Refining a minibinder against ribosome-binding factor A

The target was ribosome-binding factor A from Candidatus Berkelbacteria, possibly a single domain of it, with this sequence: MTYRIEKINELISQQLSMIFLADFPGEIITINFIHTNPDLSESKIYLSVSSNHKSIYDELSARAGEYRKILAEKLYLRKMPRLQFIRDEMQESVEKIEKILDKNERSP

The starting design was a minibinder of 87 residues: SYIELADRLYNNSEDGLKGLGEILFYLFKNEKDAFLEVSYFIVKKAKRDNLSYLKDLINAMAKNFKGADGEYFTHIFKKLVKIFLRH

Predicted complex (target, then binder):
């Protein structure tokens, strides 16, 4: 069965979100954006971690092969991409500026 | 300054969209604060002048900046446009 890239990203996001709930029960891990190469060689997964601890990002990166194997067993893809987890630093900046703008619009 | 360069590119009808996209992408990768400032300047200027300019700019970005970094850049810029137009 062949899927469009957008559907592949959706399936990866859904499965990883469930895995992260089980593996990191004290954290909220939000997947903000996924880019998957058209040849399915790699998926870049931009995410935020509620604590923002570097150790959580490091653990995700160290376990990327483990997560790839789990996804390969659950998803019917012609090729399962390698996973790269990326701290979504720009999302952090976007949220900061939005908060500042919301404060400035509130009338006393 | 980046604001002065962005203003010149905004007012240039021939290659201004491509040039502005290139400056924004450079800033996105290298100068995050400047990227936010220039993005705000452009969105506010287009809000006053012609909102369809933002659609044209986003389309130019999507056409000219492919791959993971380019798609992420365009994704972030679209978010900023929504935020800055609301405020």
């Amino acid at each position: 069965m062949t899927y469009r890239i957008e559907k592949i990203n959706e399936l990866i996001s859904q499965q990883l979100s469930m895995i992260f709930l089980a593996d990191f029960p004290g954290e909220i891990i939000t997947i903000n954006f996924i880019h998957t190469n058209p040849d399915l060689s790699e998926s870049k997964i931009y995410l935020s971690v509620s604590s923002n601890h570097k150790s959580i990002y490091d653990e995700l990166s160290a376990r990327a092969g483990e997560y790839r194997k789990i996804l390969a067993e659950k998803l019917y893809l012609r090729k399962m991409p390698r996973l790269q987890f990326i701290r979504d630093e720009m999302q952090e900046s976007v949220e900061k500026i939005e908060k500042i703008l919301d404060k400035n619009e509130r009338s006393p | 300054s980046y604001i002065e360069l962005a203003d010149r590119l905004y007012n240039n009808s021939e290659d201004g969209l491509k040039g502005l996209g290139e400056i924004l992408f450079y800033l996105f990768k290298n100068e995050k604060d400047a990227f936010l400032e220039v993005s705000y300047f452009i969105v506010k200027k287009a809000k006053r002048d012609n909102l369809s300019y933002l659609k044209d700019l986003i389309n130019a970005m999507a056409k000219n900046f492919k791959g993971a970094d380019g798609e992420y850049f365009t994704h972030i810029f679209k978010k900023l446009v929504k935020i800055f137009l609301r405020h």

All structures and binding outcomes described here were predicted by a computer model, and none was measured.

The binder lay across a set of target strands and a neighbouring target helix, mostly using its own fifth helix. At the strand end, binder Ala68 rested against target His35 and Lys44. Binder Glu71 and His75 touched target Phe33, and Glu71 also hydrogen-bonded to target His35. Binder Tyr72 spanned the two regions, lying against target Phe33, Tyr46, Asp88 and Met90 and forming hydrogen bonds to Asp88 and the backbone of Met90.

On the target helix, Met90 was also surrounded by binder Phe28, Lys32, Phe35 and Ile76, with Lys32 forming a salt bridge to target Glu89. Farther along, binder Lys79 hydrogen-bonded to target Gln91, binder Leu80 met target Val94, and binder Phe84 covered target Ile97 and Leu101. Target Glu98 touched binder Ile83 and paired its charge with binder Arg86. The binder's last residue, His87, reached target Leu101, Asp102 and Glu105.

Each candidate carried one replacement and was compared with the working design, meaning the best design up to that point.

1. The first candidate, I3V in the binder's first helix, left the modelled interface about as it was. Neither isoleucine nor the smaller valine kept up any contact with the target, so this conservative exchange probably had little to act on. The starting design remained the working design.

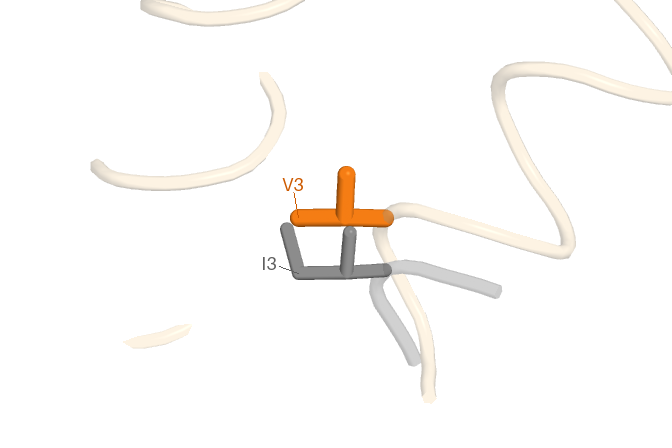
The I3V replacement, with no target residue near enough to draw; in the close-ups the old side chain is gray, the new one orange and target residues blue. Each close-up shows one of several predicted models, with close polar atoms joined by dashes; a bond that most other predictions lack is treated as absent in the text.

2. A68S, in the fifth helix, brought neither a predicted gain nor a loss. Serine kept alanine's contacts with target His35 and Lys44 and added a hydrogen bond to Lys44. Such a bond may be worth little when both partners could bond to water instead. Alanine was retained.

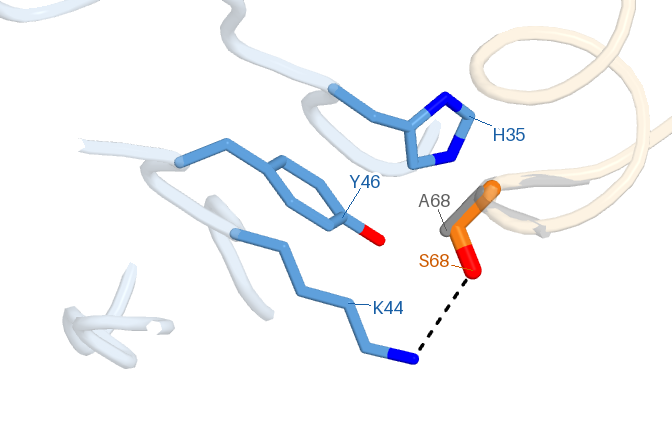
Binder replacement A68S with target His35, Lys44 and Tyr46.

3. With R86K, near the end of the fifth helix, the candidate performed on a par with the working design in silico. Arginine had formed a salt bridge with target Glu98, whereas the shorter lysine, though still positive, found no lasting partner. This suggested that the salt bridge contributed little. Arg86 stayed.

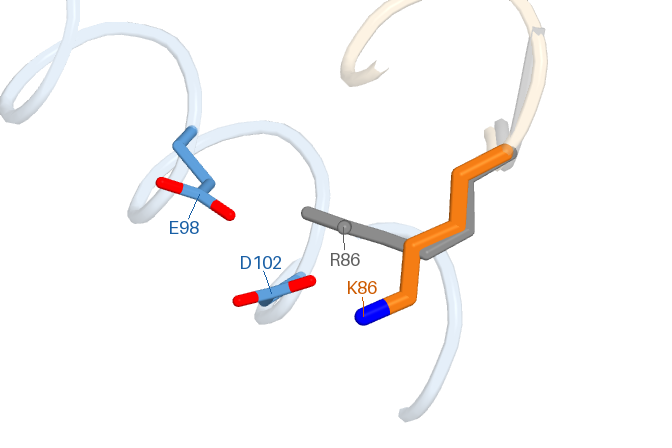
Binder replacement R86K with target Glu98 and Asp102.

4. H75N, in the fifth helix, made the design more likely to bind, by the model. Histidine and asparagine both lay against target Phe33, so the contacts did not explain the gain. A small neutral amide may simply have sat more comfortably beside that aromatic ring. The candidate became the working design.

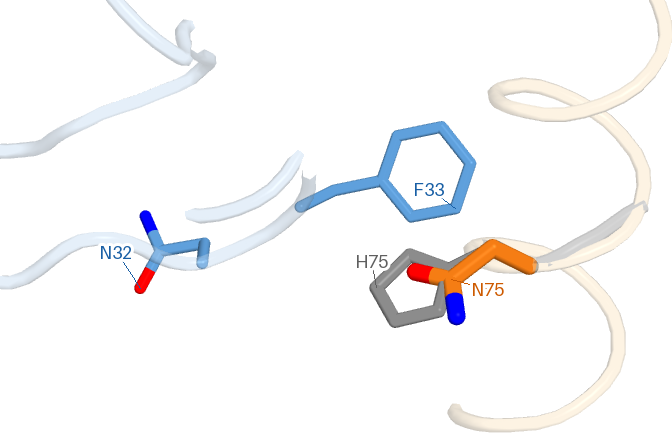
Binder replacement H75N with target Asn32 and Phe33.

5. Y72M, one turn earlier in the same helix, produced a large predicted loss. Tyrosine had fitted among target Phe33, Tyr46, Asp88 and Met90 while hydrogen-bonding to Asp88 and the Met90 backbone. With methionine, the model could not place the binder reliably. A flexible side chain with neither ring nor hydroxyl probably could not hold the binder against strands and helix at once. Tyr72 was kept.

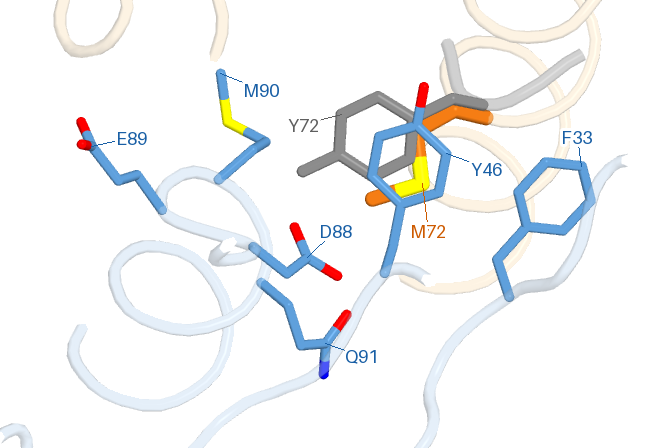
Binder replacement Y72M among target residues including Phe33, Tyr46, Asp88 and Met90.

6. The next candidate carried A68R, and the modelled interface deteriorated sharply. Where alanine had nestled against target His35 and Lys44, arginine hydrogen-bonded to target Ser13 and the backbone of target Ile31. Binder Glu71 lost its hydrogen bond to target His35, and binder Tyr72 no longer packed against target Met90. The long, charged side chain apparently did not fit alanine's place, and its new bonds came at the expense of established contacts. It was discarded.

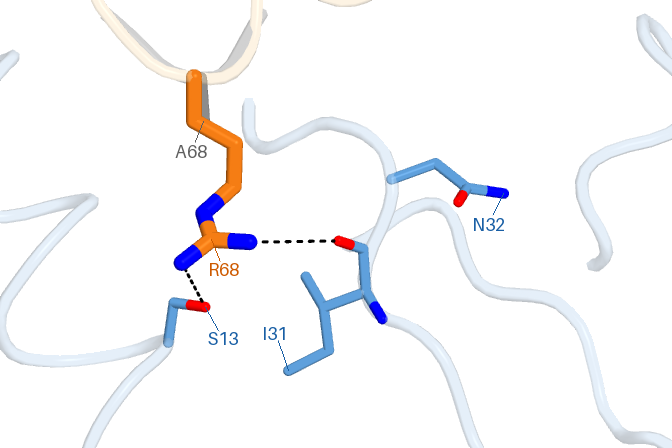
Binder replacement A68R with target Ser13, Ile31 and Asn32, the old binder laid onto the new pose.

7. L80F, in the fifth helix, underperformed the working design in silico. Leucine had touched target Val94, while phenylalanine reached Met90, Ser93, Val94 and Ile97 on the target helix. Binder Lys79 and Ile83 also gained contact with Val94. These additions did not account for the loss, although the ring may have crowded its neighbours. A broader footprint need not mean a better fit, and Leu80 stayed.

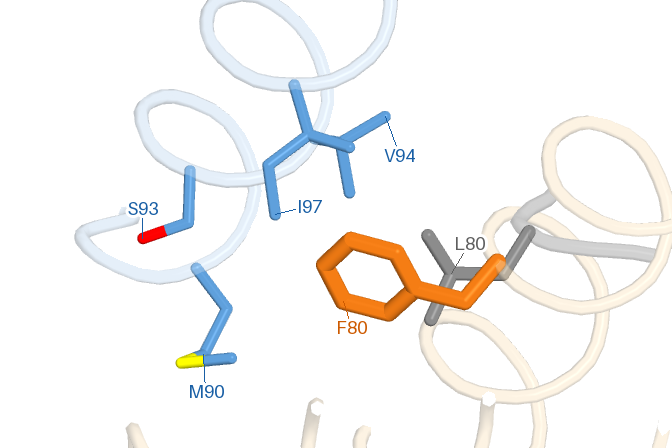
Binder replacement L80F with target Met90, Ser93, Val94 and Ile97.

8. G67Y, in the loop leading into the fifth helix, left the design less likely to bind, by the model. Glycine had only grazed target His35, and tyrosine did no more despite its size. Glycine permits backbone angles that other residues adopt poorly, so the cost may have lain in the shape of the loop. The replacement was dropped.

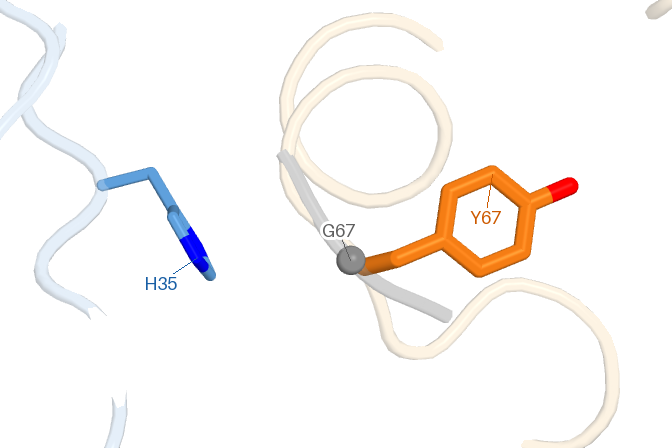
Binder replacement G67Y with target His35.

9. For D69E, early in the fifth helix, the predicted loss was large. Aspartate had made only glancing contact with target Tyr46, whereas glutamate lay against target Phe33. Binder Ala68 came away from target His35 and Lys44, and binder Glu71 from Phe33. New contacts of binder Tyr72 with target Asn32 and binder Lys79 with target Val94 did not compensate. Even with the charge unchanged, one extra methylene seemed enough to unseat this end of the helix. Asp69 was retained.

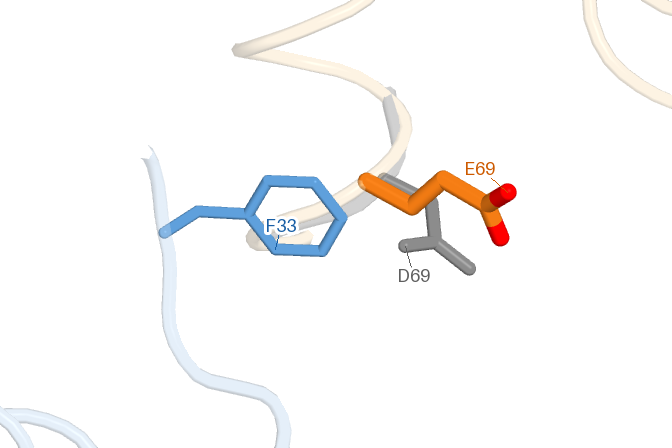
Binder replacement D69E with target Phe33, the old binder laid onto the new pose.

10. The candidate with Y72L underperformed by a wide margin in silico. In place of tyrosine's close fit across target Phe33, Tyr46, Asp88 and Met90, no trustworthy arrangement of the complex emerged. Leucine and methionine had now fared alike, implying that hydrophobicity alone was insufficient here. Both removed the ring and the hydroxyl together, so neither showed which mattered more. The working design kept its tyrosine.

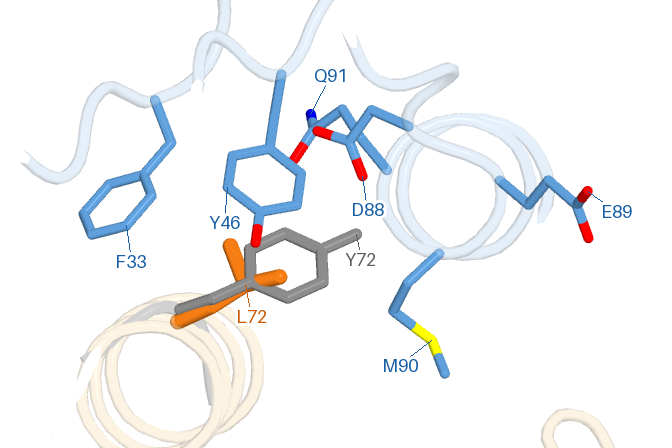
Binder replacement Y72L among target residues including Phe33, Tyr46, Asp88 and Met90.

11. After F84I, late in the fifth helix, the modelled interface deteriorated. Phenylalanine had covered target Ile97 and Leu101, which lay a helical turn apart, but isoleucine merely brushed Leu101. The shorter, branched side chain probably lacked the reach to cover this hydrophobic patch. Phe84 remained.

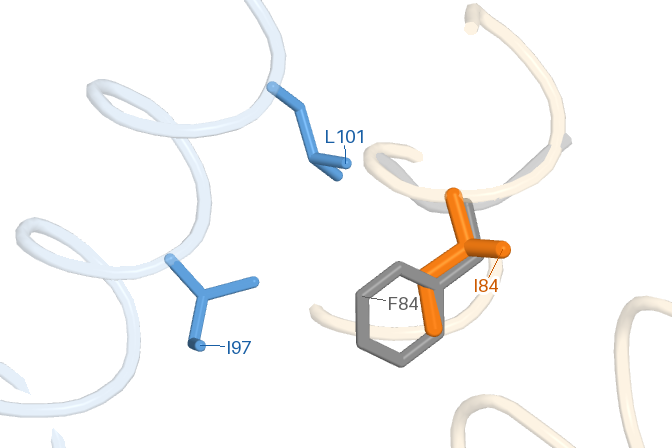
Binder replacement F84I with target Ile97 and Leu101.

12. A68I resulted in a predicted loss. Isoleucine touched target His35 and Lys44 as alanine had, but the hydrogen bond from binder Glu71 to His35 disappeared, as it had with arginine. Since serine had been tolerated and both larger residues had not, size was the likeliest constraint at this position. Alanine stayed.

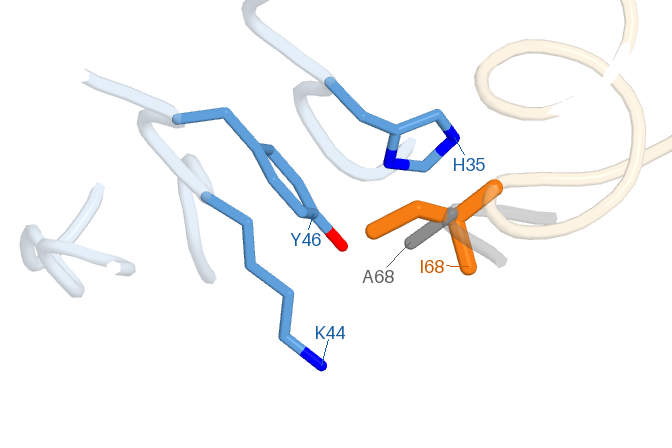
Binder replacement A68I with target His35, Lys44 and Tyr46.

13. With L36F, in the binder's third helix, the modelled interface improved. Leucine had scarcely reached target Ser93, whereas phenylalanine settled against target Met90, Ser93 and Ile97. The ring probably filled a gap over a largely hydrophobic face of the target helix. The same exchange had been unfavorable at binder position 80, perhaps because leucine there already sat against the target. This candidate, carrying H75N and L36F, became the working design.

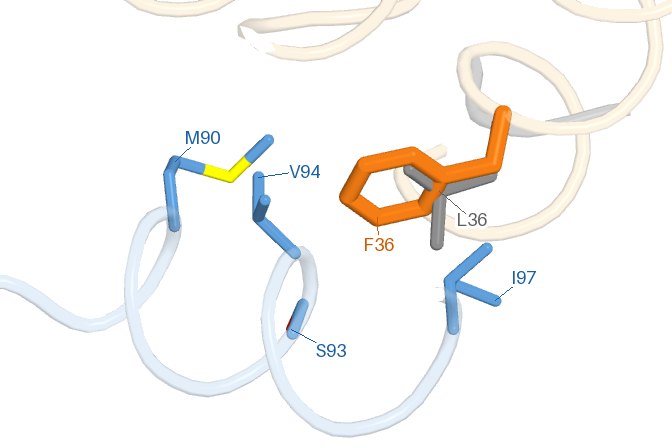
Binder replacement L36F with target Met90, Ser93, Val94 and Ile97.

14. F36Q, at the same position, made the design much less likely to bind, by the model. Glutamine formed a hydrogen bond to the backbone of target Ser93 but gave up the ring's packing against Met90, Ser93 and Ile97. A polar amide appeared to be a poor substitute for a broad nonpolar surface here. Phe36 was kept.

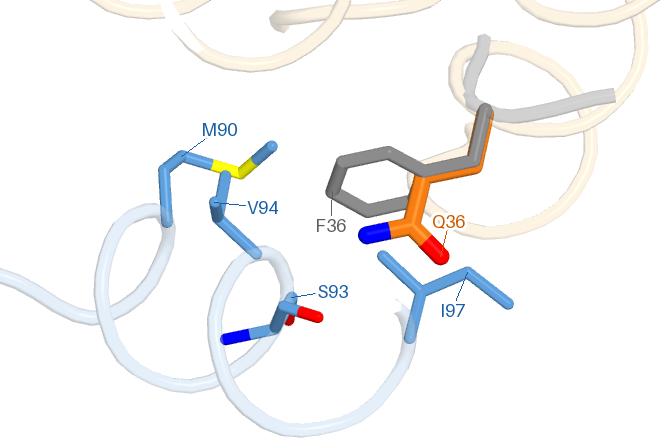
Binder replacement F36Q with target Met90, Ser93, Val94 and Ile97.

15. L9N, in the first helix, outperformed the working design in silico. Neither leucine nor asparagine made sustained contact with the target, so the interface offered no explanation. An indirect effect on how the binder's helices settled was possible, though unproven. The replacement was carried forward alongside H75N and L36F.

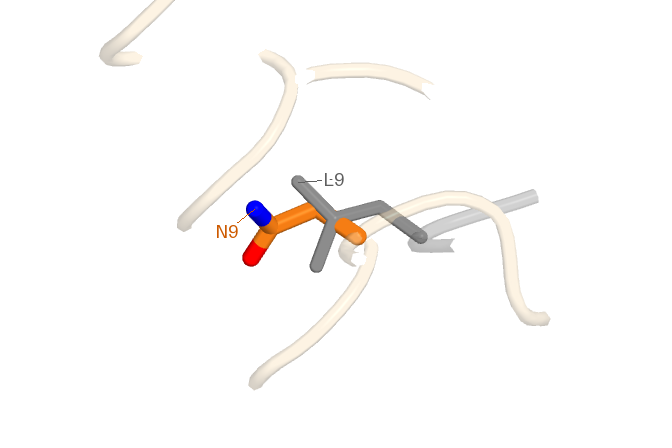
Binder replacement L9N, with no target residue near enough to draw.

16. H87Q, at the binder's C-terminus, left the design about as likely to bind, by the model. Histidine had touched target Leu101, Asp102 and Glu105 and hydrogen-bonded to the acidic residues, while glutamine kept only the contact with Leu101. As with R86K, polar interactions at this end seemed dispensable, perhaps because water competes well at the rim of an interface. His87 stayed.

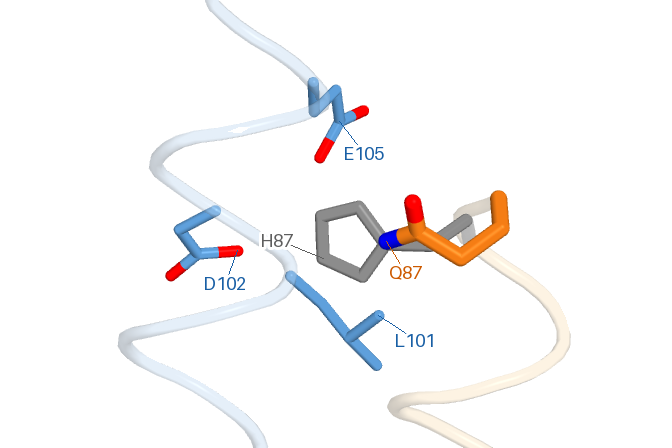
Binder replacement H87Q with target Leu101, Asp102 and Glu105.

17. F36S led to a large predicted loss. In the working design, phenylalanine lay across target Met90, Ser93, Val94 and Ile97, but serine only skimmed Ile97. The binder shifted on the target, and its Ala68 lost contact with target Lys44. Together with the leucine and glutamine results, this suggested that a large hydrophobic side chain here helped seat the binder. The replacement was not kept.

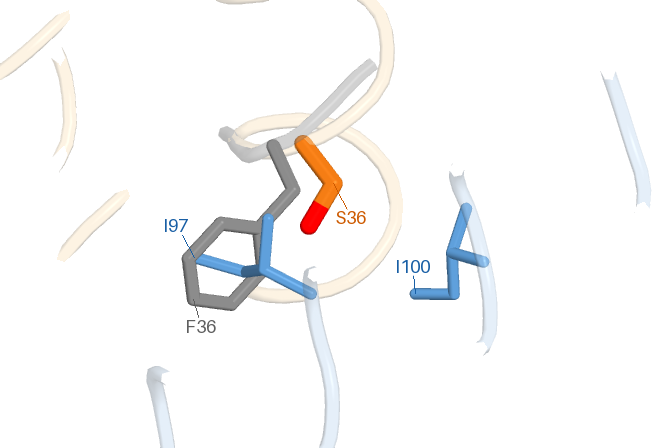
Binder replacement F36S with target Ile97 and Ile100, the old binder laid onto the new pose.

The best design overall combined L9N, L36F and H75N. It was far more likely to bind than the starting design, by the model, and its interface was predicted with confidence.

Its sequence was: SYIELADRNYNNSEDGLKGLGEILFYLFKNEKDAFFEVSYFIVKKAKRDNLSYLKDLINAMAKNFKGADGEYFTNIFKKLVKIFLRH

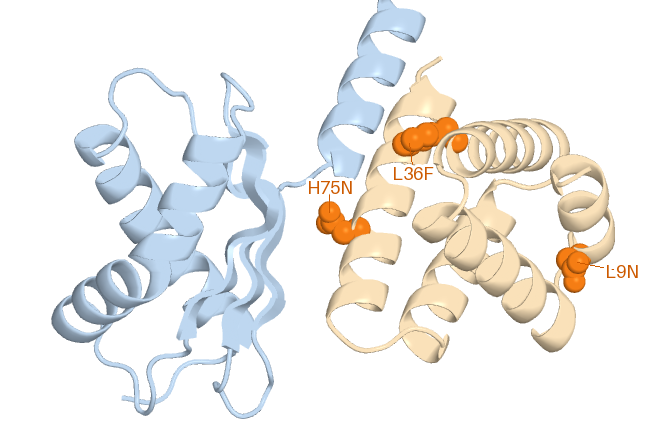
The whole final complex, with the target pale blue, the binder pale orange and the side chains that differ from the start shown as orange spheres.

Against this target, the predictions favored aromatic side chains at binder positions 72, 36 and 84. Tyr72 joined packing on target Phe33, Tyr46 and Met90 with hydrogen bonds to Asp88 and the Met90 backbone, and neither methionine nor leucine could stand in for it. Phe36 and Phe84 covered the hydrophobic stripe running from Met90 to Leu101 on the target helix. Smaller aliphatic residues did less well at both positions, and polar ones at position 36 were strongly disfavored. Extra bulk did not help everywhere, since leucine was preferred to phenylalanine at position 80.

Near the target strands, the predictions favored compact binder residues: glycine at 67, alanine or serine at 68, aspartate at 69 and asparagine at 75. Larger side chains were the thing to avoid there, especially those that disturbed contacts with target Phe33, His35 and Lys44. Asparagine was also preferred at position 9, for no reason visible at the interface. The polar contacts of positions 86 and 87 could each be lost with little predicted effect, and new hydrogen bonds did not make up for lost packing.